Target, the TnpV protein: MAKFEFEYTEIDGLLYPNIEIDGKAELDSLGKYGRLRLNYLHEQKFGMYRELLLTGKLAEHCMTIEKTAFEMTERVRADYLKAHPMPEYDTMKRIRLSELAQEIADECVLRNLICK

Starting binder, a 77-residue minibinder: SDQEEMEELKEMIQRVKRKLADLDGLEQRSKDKKAKTGSKDKKSIYQAFIGFAKRYKAEAQNFKAEAQTALAALQAQ

The two are predicted to dock like this:
């Protein structure tokens, strides 16, 4: 039975077996920030990308980054909204301010976590 | 104008509905993945995603209700 057929990935002219099936499923389930980190590593930090891939840690790394991104987002939004108090009875302004806080948090996460 | 405000509220309600759907998806996928993994470290990460989704859904649901109320008030004028 051919239960040991391996797919291969070429990195720097070398062939490596693709035996990390669980990692693939987890990579496929990454959210926005996890995918942005994955893409950044591949495009701008290839050595780190390769090491994480070959040691089977790539998905865990991107998942951890995504968790940290959510936590940073909550802190940045909270700090921004404390510094810019919401009007009590203007629904439109309250929603716009919440959306702006999210945009500021997204930029902070991209600059200080994802693209490092 | 009231017509411009009504259209903006309708657009806001649609954005919030999409955000709620995305957060429902995140919560369900994270629950499913948490149940399947044997890794304590991965379970902790998926639990954090579940917590995030629940908190942001509650916020989004509140904003949706406020926007729907404001829209109904304008439509009644």

The site ran across a mostly helical surface of the target, which the binder met with two helices. One patch centred on target M63, K67 and F70, contacted by binder I45, F49 and their neighbours. Another centred on target M92 and I95, contacted by binder residues including L9, M12 and F63. Salt bridges accompanied both. All structures and outcomes here were computed from a structural model, and although plausible, none was verified by experiment.

## Variant 1: I45->Q

I45->Q, in the binder's second helix, reduced predicted binding relative to the starting design. Isoleucine had rested against target M63 and K67, whereas the glutamine variant could not be placed reliably on the target. A polar amide is probably a poor partner for methionine and the hydrocarbon stem of lysine. The start remained the running best.

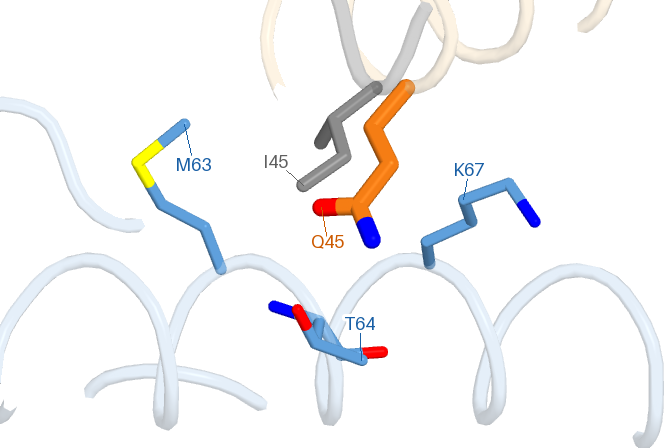
I45->Q laid onto the earlier pose, with the old side chain in gray, the new one in orange, and target M63, T64 and K67 in blue. Here and below, any dashes link polar atoms that lie close in one sampled model; the text goes by what most predictions agree on, which may be fewer bonds.

## Variant 2: D41->K

With D41->K, near the beginning of the second helix, the design scored above the running best. Aspartate had put a negative charge close to target E60. Lysine lay against that glutamate and formed a salt bridge with it, while binder K42 gained contact with target M63. Turning repulsion into attraction likely explained the gain, and the substitution was carried forward.

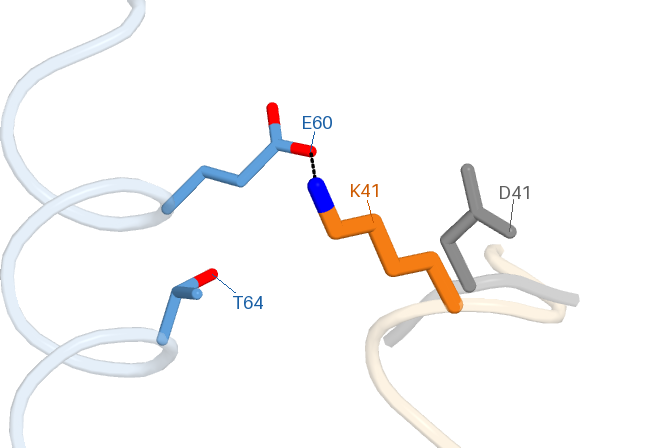
D41->K with target E60 and T64.

## Variant 3: A67->N

A67->N, late in the second helix, was predicted to be very harmful. Alanine had only grazed target T91 and I95, yet with asparagine no dependable binding arrangement emerged. A small residue can matter by leaving room, and the larger, polar side chain may not have fitted here.

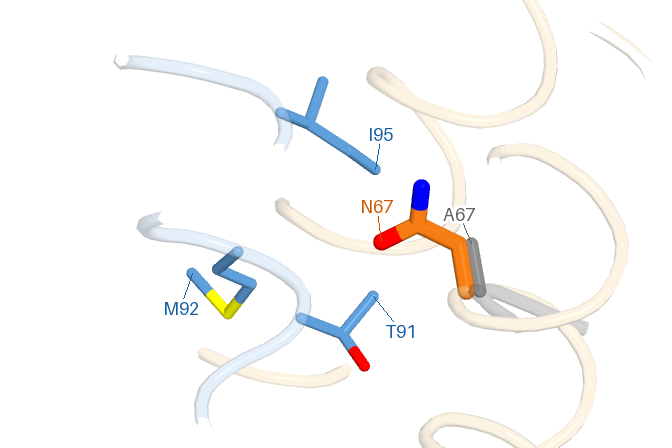
A67->N laid onto the earlier pose, with target T91, M92 and I95.

## Variant 4: E66->H

Predicted binding fell sharply with E66->H in the binder's second helix. The glutamate had formed a salt bridge with target R94, and the variant's position on the target was uncertain. Histidine carries no negative charge, so loss of that pairing was a likely cause.

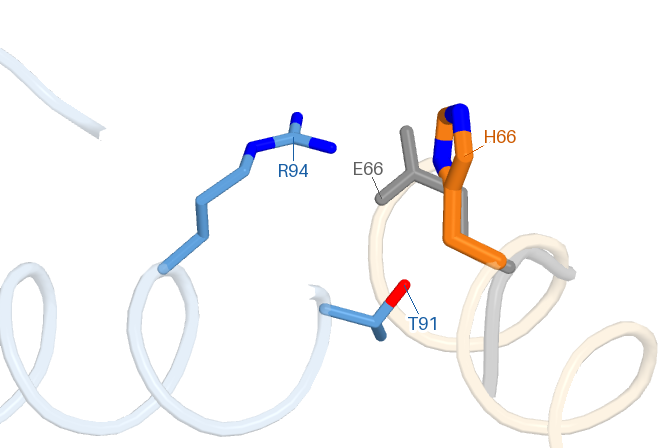
E66->H laid onto the earlier pose, with target T91 and R94.

## Variant 5: F49->Y

The second-helix substitution F49->Y scored far below the running best. Phenylalanine had nestled against target E66, K67 and F70, but the tyrosine variant yielded no trustworthy complex. Tyrosine adds only a hydroxyl, which suggests that this spot lacked either room or a hydrogen-bond partner for it.

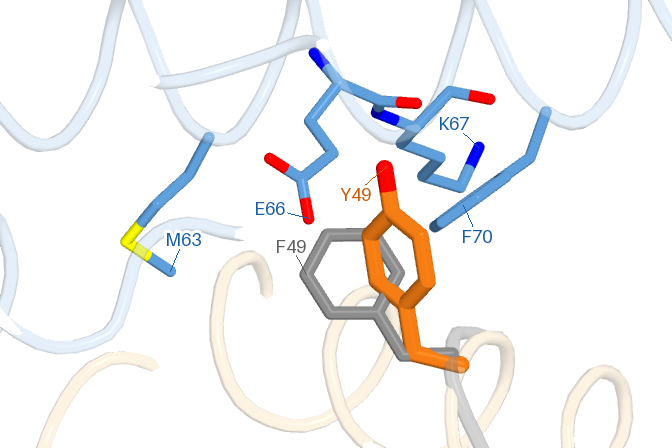
F49->Y laid onto the earlier pose, with target M63, E66, K67 and F70.

## Variant 6: A70->R

A70->R, toward the end of the second helix, improved predicted binding. Alanine had made no consistent contact, whereas arginine reached target T91. Binder E66 also gained a hydrogen bond to that threonine, and binder F49 gained contact with target M63. The longer side chain probably helped by extending the edge of the interface. This variant became the running best.

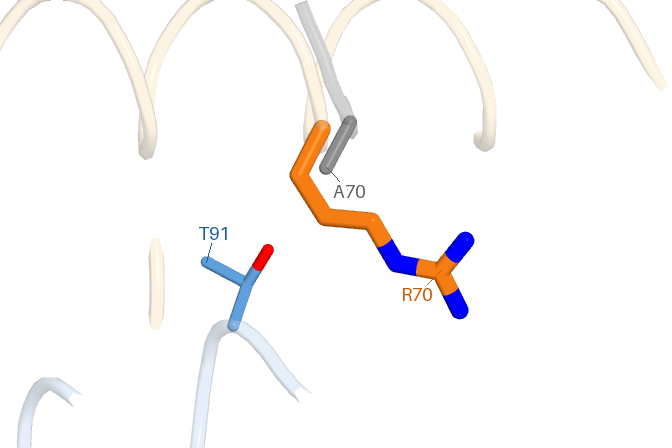
A70->R with target T91.

## Variant 7: E5->L

E5->L, early in the first helix, greatly reduced predicted binding. Glutamate had lain against target M92, and with leucine the binder had no reliable placement. Leucine might seem a natural partner for methionine, and the contacts did not explain the loss.

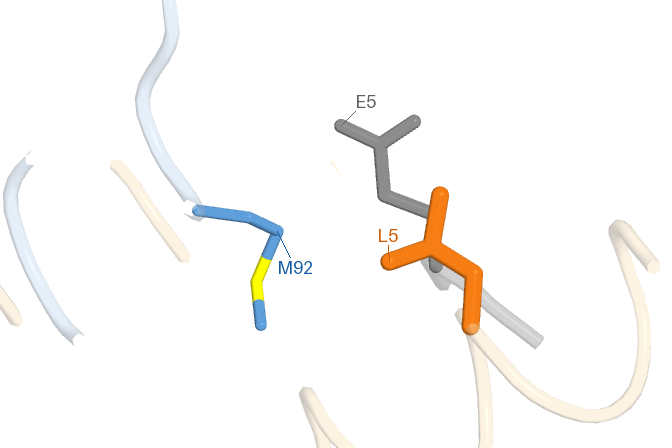
E5->L with target M92.

## Variant 8: F63->I

F63->I, in the second helix, left predicted binding essentially unchanged. In the running best, the ring touched target M86, R94, I95 and S98, of which isoleucine kept only I95. Hydrophobic contact with that residue may have been the main job of this position. With no clear gain, phenylalanine was retained.

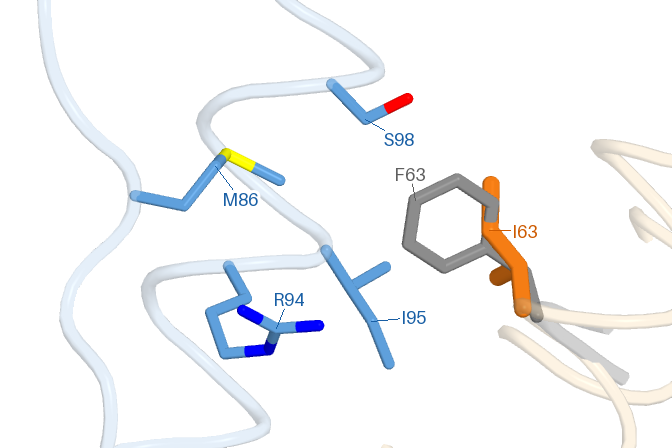
F63->I with target M86, R94, I95 and S98.

## Variant 9: K33->M

With K33->M, late in the first helix, the design scored far above the running best. Lysine had touched target A25, while methionine lay across target A25, E26 and S29. Binder Y46 also gained a hydrogen bond to target S29. A flexible, uncharged side chain likely settled more closely against this helix than one whose charged tip favors water. The substitution was kept.

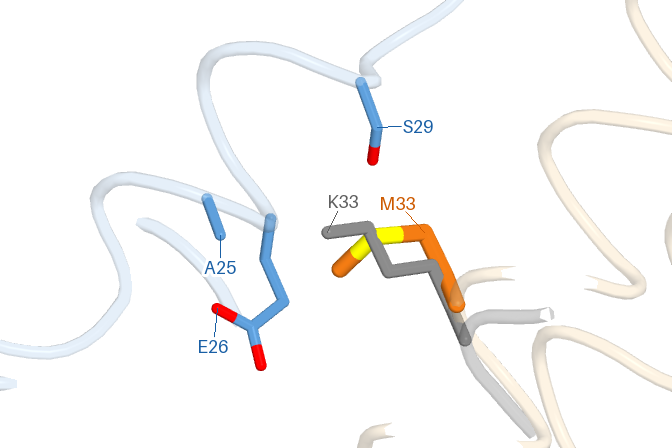
K33->M with target A25, E26 and S29.

## Variant 10: A67->T

A67->T, in the second helix, strongly reduced predicted binding. Alanine had sat just within reach of target T91 and I95, and the threonine variant could not be positioned with confidence. Together with the asparagine result, this suggested little tolerance for added bulk or polarity, although neither variant separated the two.

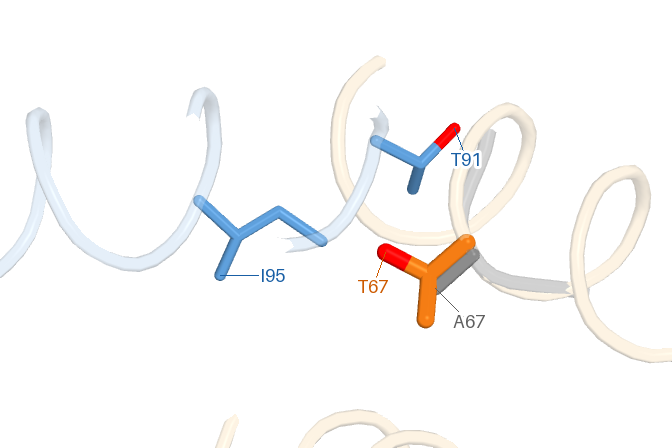
A67->T laid onto the earlier pose, with target T91 and I95.

## Variant 11: F52->G

F52->G, also in the second helix, was predicted to be highly harmful. Phenylalanine had covered target F70 and E74, whereas glycine made no lasting contact. Binder Y56 picked up contacts with both but lost its hydrogen bonds to target R77 and Q102. Lost packing probably contributed, as may glycine's tendency to destabilize helices.

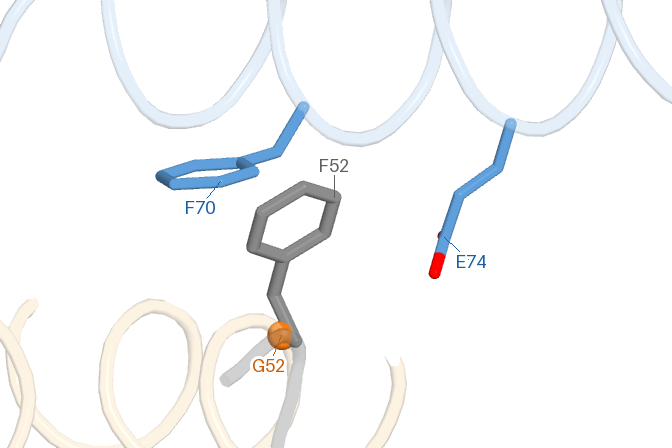
F52->G with target F70 and E74.

## Variant 12: F52->L

At the same position, F52->L scored far below the running best. Leucine kept the contact with target F70 but not E74. Binder Y56 again met target E74, while losing its packing against target R77 and its hydrogen bonds to R77 and Q102. Leucine is hydrophobic and suits helices, so the two variants together pointed to a need for the ring's size and shape, perhaps partly to support binder Y56.

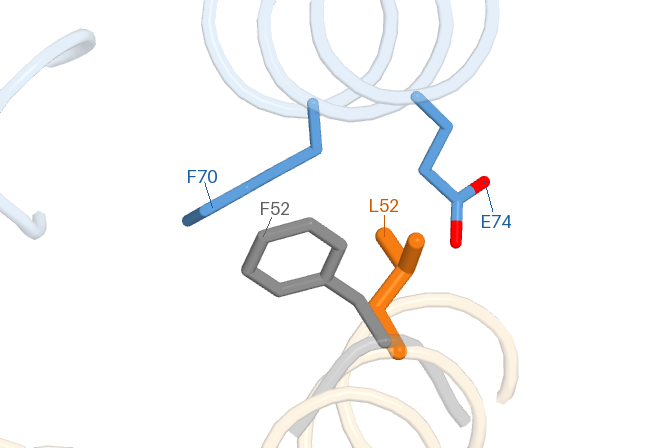
F52->L with target F70 and E74.

## Variant 13: F49->E

Predicted binding was greatly reduced by F49->E in the second helix. The ring had contacted target M63, E66, K67 and F70, and no convincing complex was obtained with glutamate. The substitution removed a broad nonpolar surface and probably brought a negative charge near target E66.

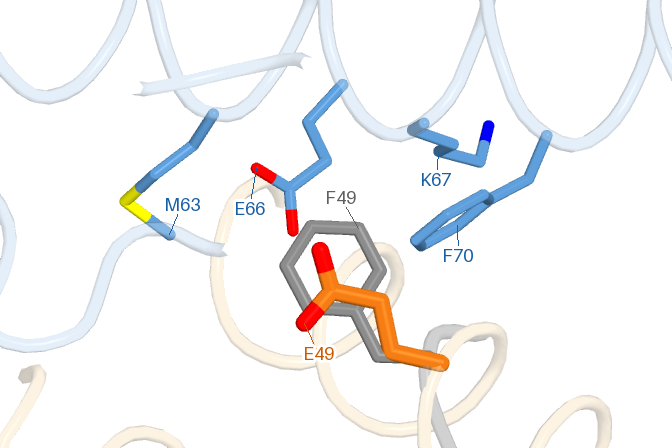
F49->E laid onto the earlier pose, with target M63, E66, K67 and F70.

## Variant 14: T37->Y

T37->Y, in the loop between the binder's helices, was predicted to be very harmful. Threonine had only brushed target E26, and the variant's binding arrangement was unresolved. A bulky ring may have crowded the target or disturbed the turn, but so light a contact did not establish a cause.

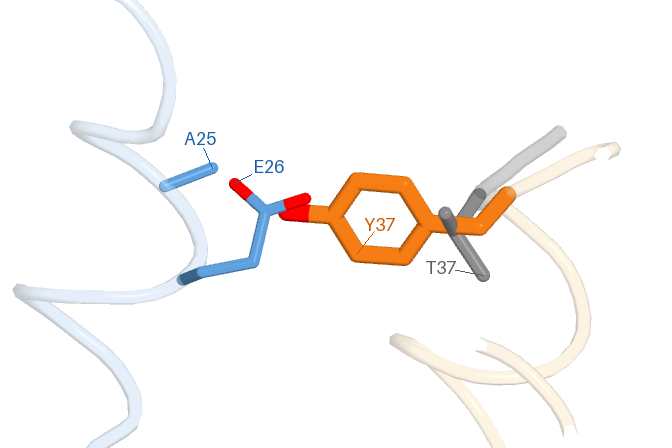
T37->Y laid onto the earlier pose, with target A25 and E26.

## Variant 15: V16->Y

V16->Y, in the first helix, was predicted to be helpful. Valine had no persistent contact with the target, while tyrosine reached target I95, joining binder M12 and F63 around it. Fuller coverage of this hydrophobic residue apparently outweighed the loss of the hydrogen bond between binder Y56 and target Q102. The variant became the running best.

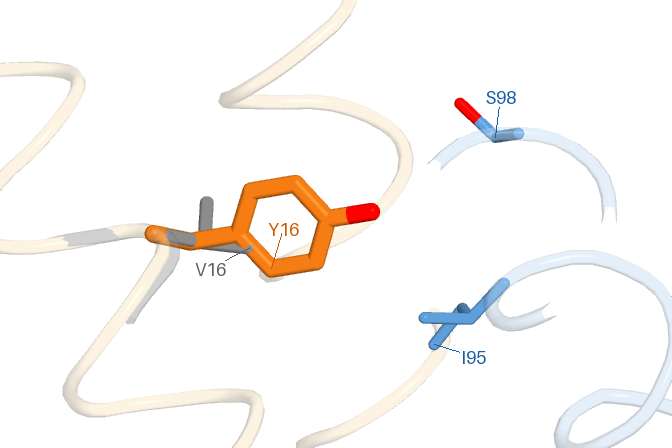
V16->Y with target I95 and S98.

## Variant 16: F49->D

The second-helix variant F49->D scored far below the running best. Where phenylalanine had spanned target M63, E66, K67 and F70, aspartate packed only against F70 and placed its charge near the like-charged E66. Binder M33 also lost contact with target S29, and binder F63 with target M86. Repulsion may have contributed, but a preference for a wholly nonpolar side chain best fitted all the substitutions tried here.

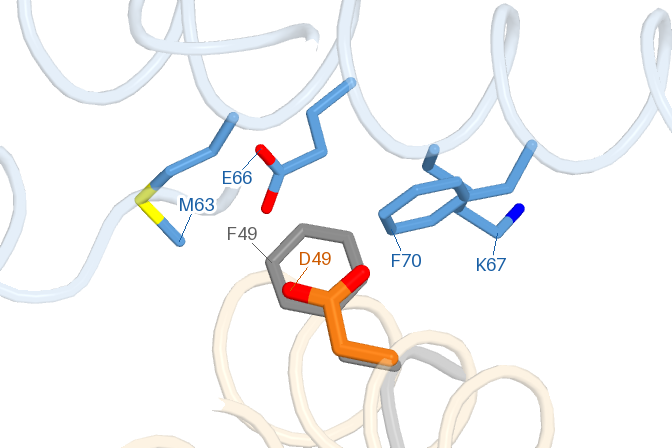
F49->D with target M63, E66, K67 and F70.

## Variant 17: R55->A

R55->A, in the second helix, was predicted to be harmless, scoring about level with the running best. Arginine had formed a salt bridge with target E74, and alanine made no regular contact. The bridge seemed to add little, as is often true of charge pairs exposed to water. Arginine was retained.

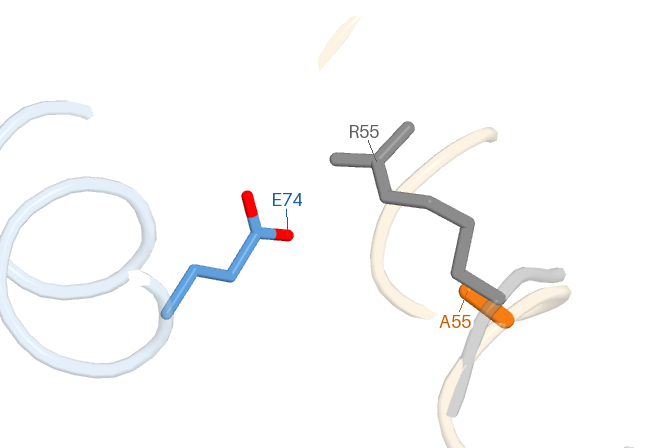
R55->A with target E74.

## The resulting design

The best design overall combined V16->Y/K33->M/D41->K/A70->R. It scored far above the start, and its interface was predicted with confidence.

Final sequence: SDQEEMEELKEMIQRYKRKLADLDGLEQRSKDMKAKTGSKKKKSIYQAFIGFAKRYKAEAQNFKAEAQTRLAALQAQ

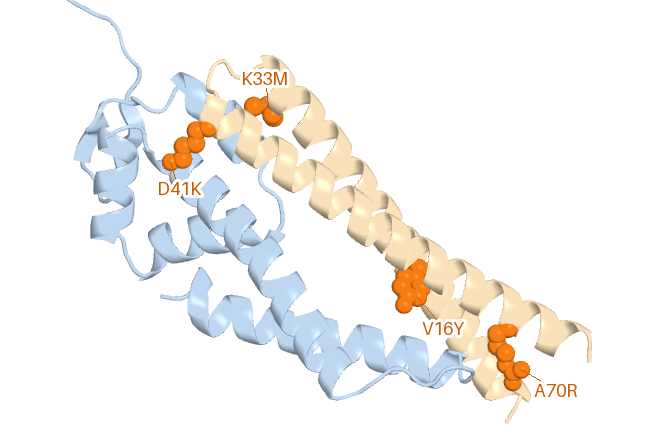
The whole final complex, with the target in pale blue, the binder in pale orange, and side chains that differ from the start as orange spheres.

Against the target helix running through M63, K67, F70 and E74, the predictions favored a nonpolar binder face, with isoleucine at 45 and phenylalanine at 49 and 52. Around target I95, they favored tyrosine at binder 16, accepted phenylalanine or isoleucine at 63, and preferred a small alanine at 67. Methionine at binder 33, against target A25, E26 and S29, gave the largest single predicted gain.

Among charged binder residues, the predictions favored lysine at 41 opposite target E60, glutamate at 66 opposite target R94, and a long arginine at 70 reaching target T91. They also preferred glutamate to leucine at binder 5, while the salt bridge from binder R55 appeared dispensable. They argued against polar replacements at binder 45 and 49, smaller side chains at 52, larger polar ones at 67, a negative charge at 41, and tyrosine in the loop at 37.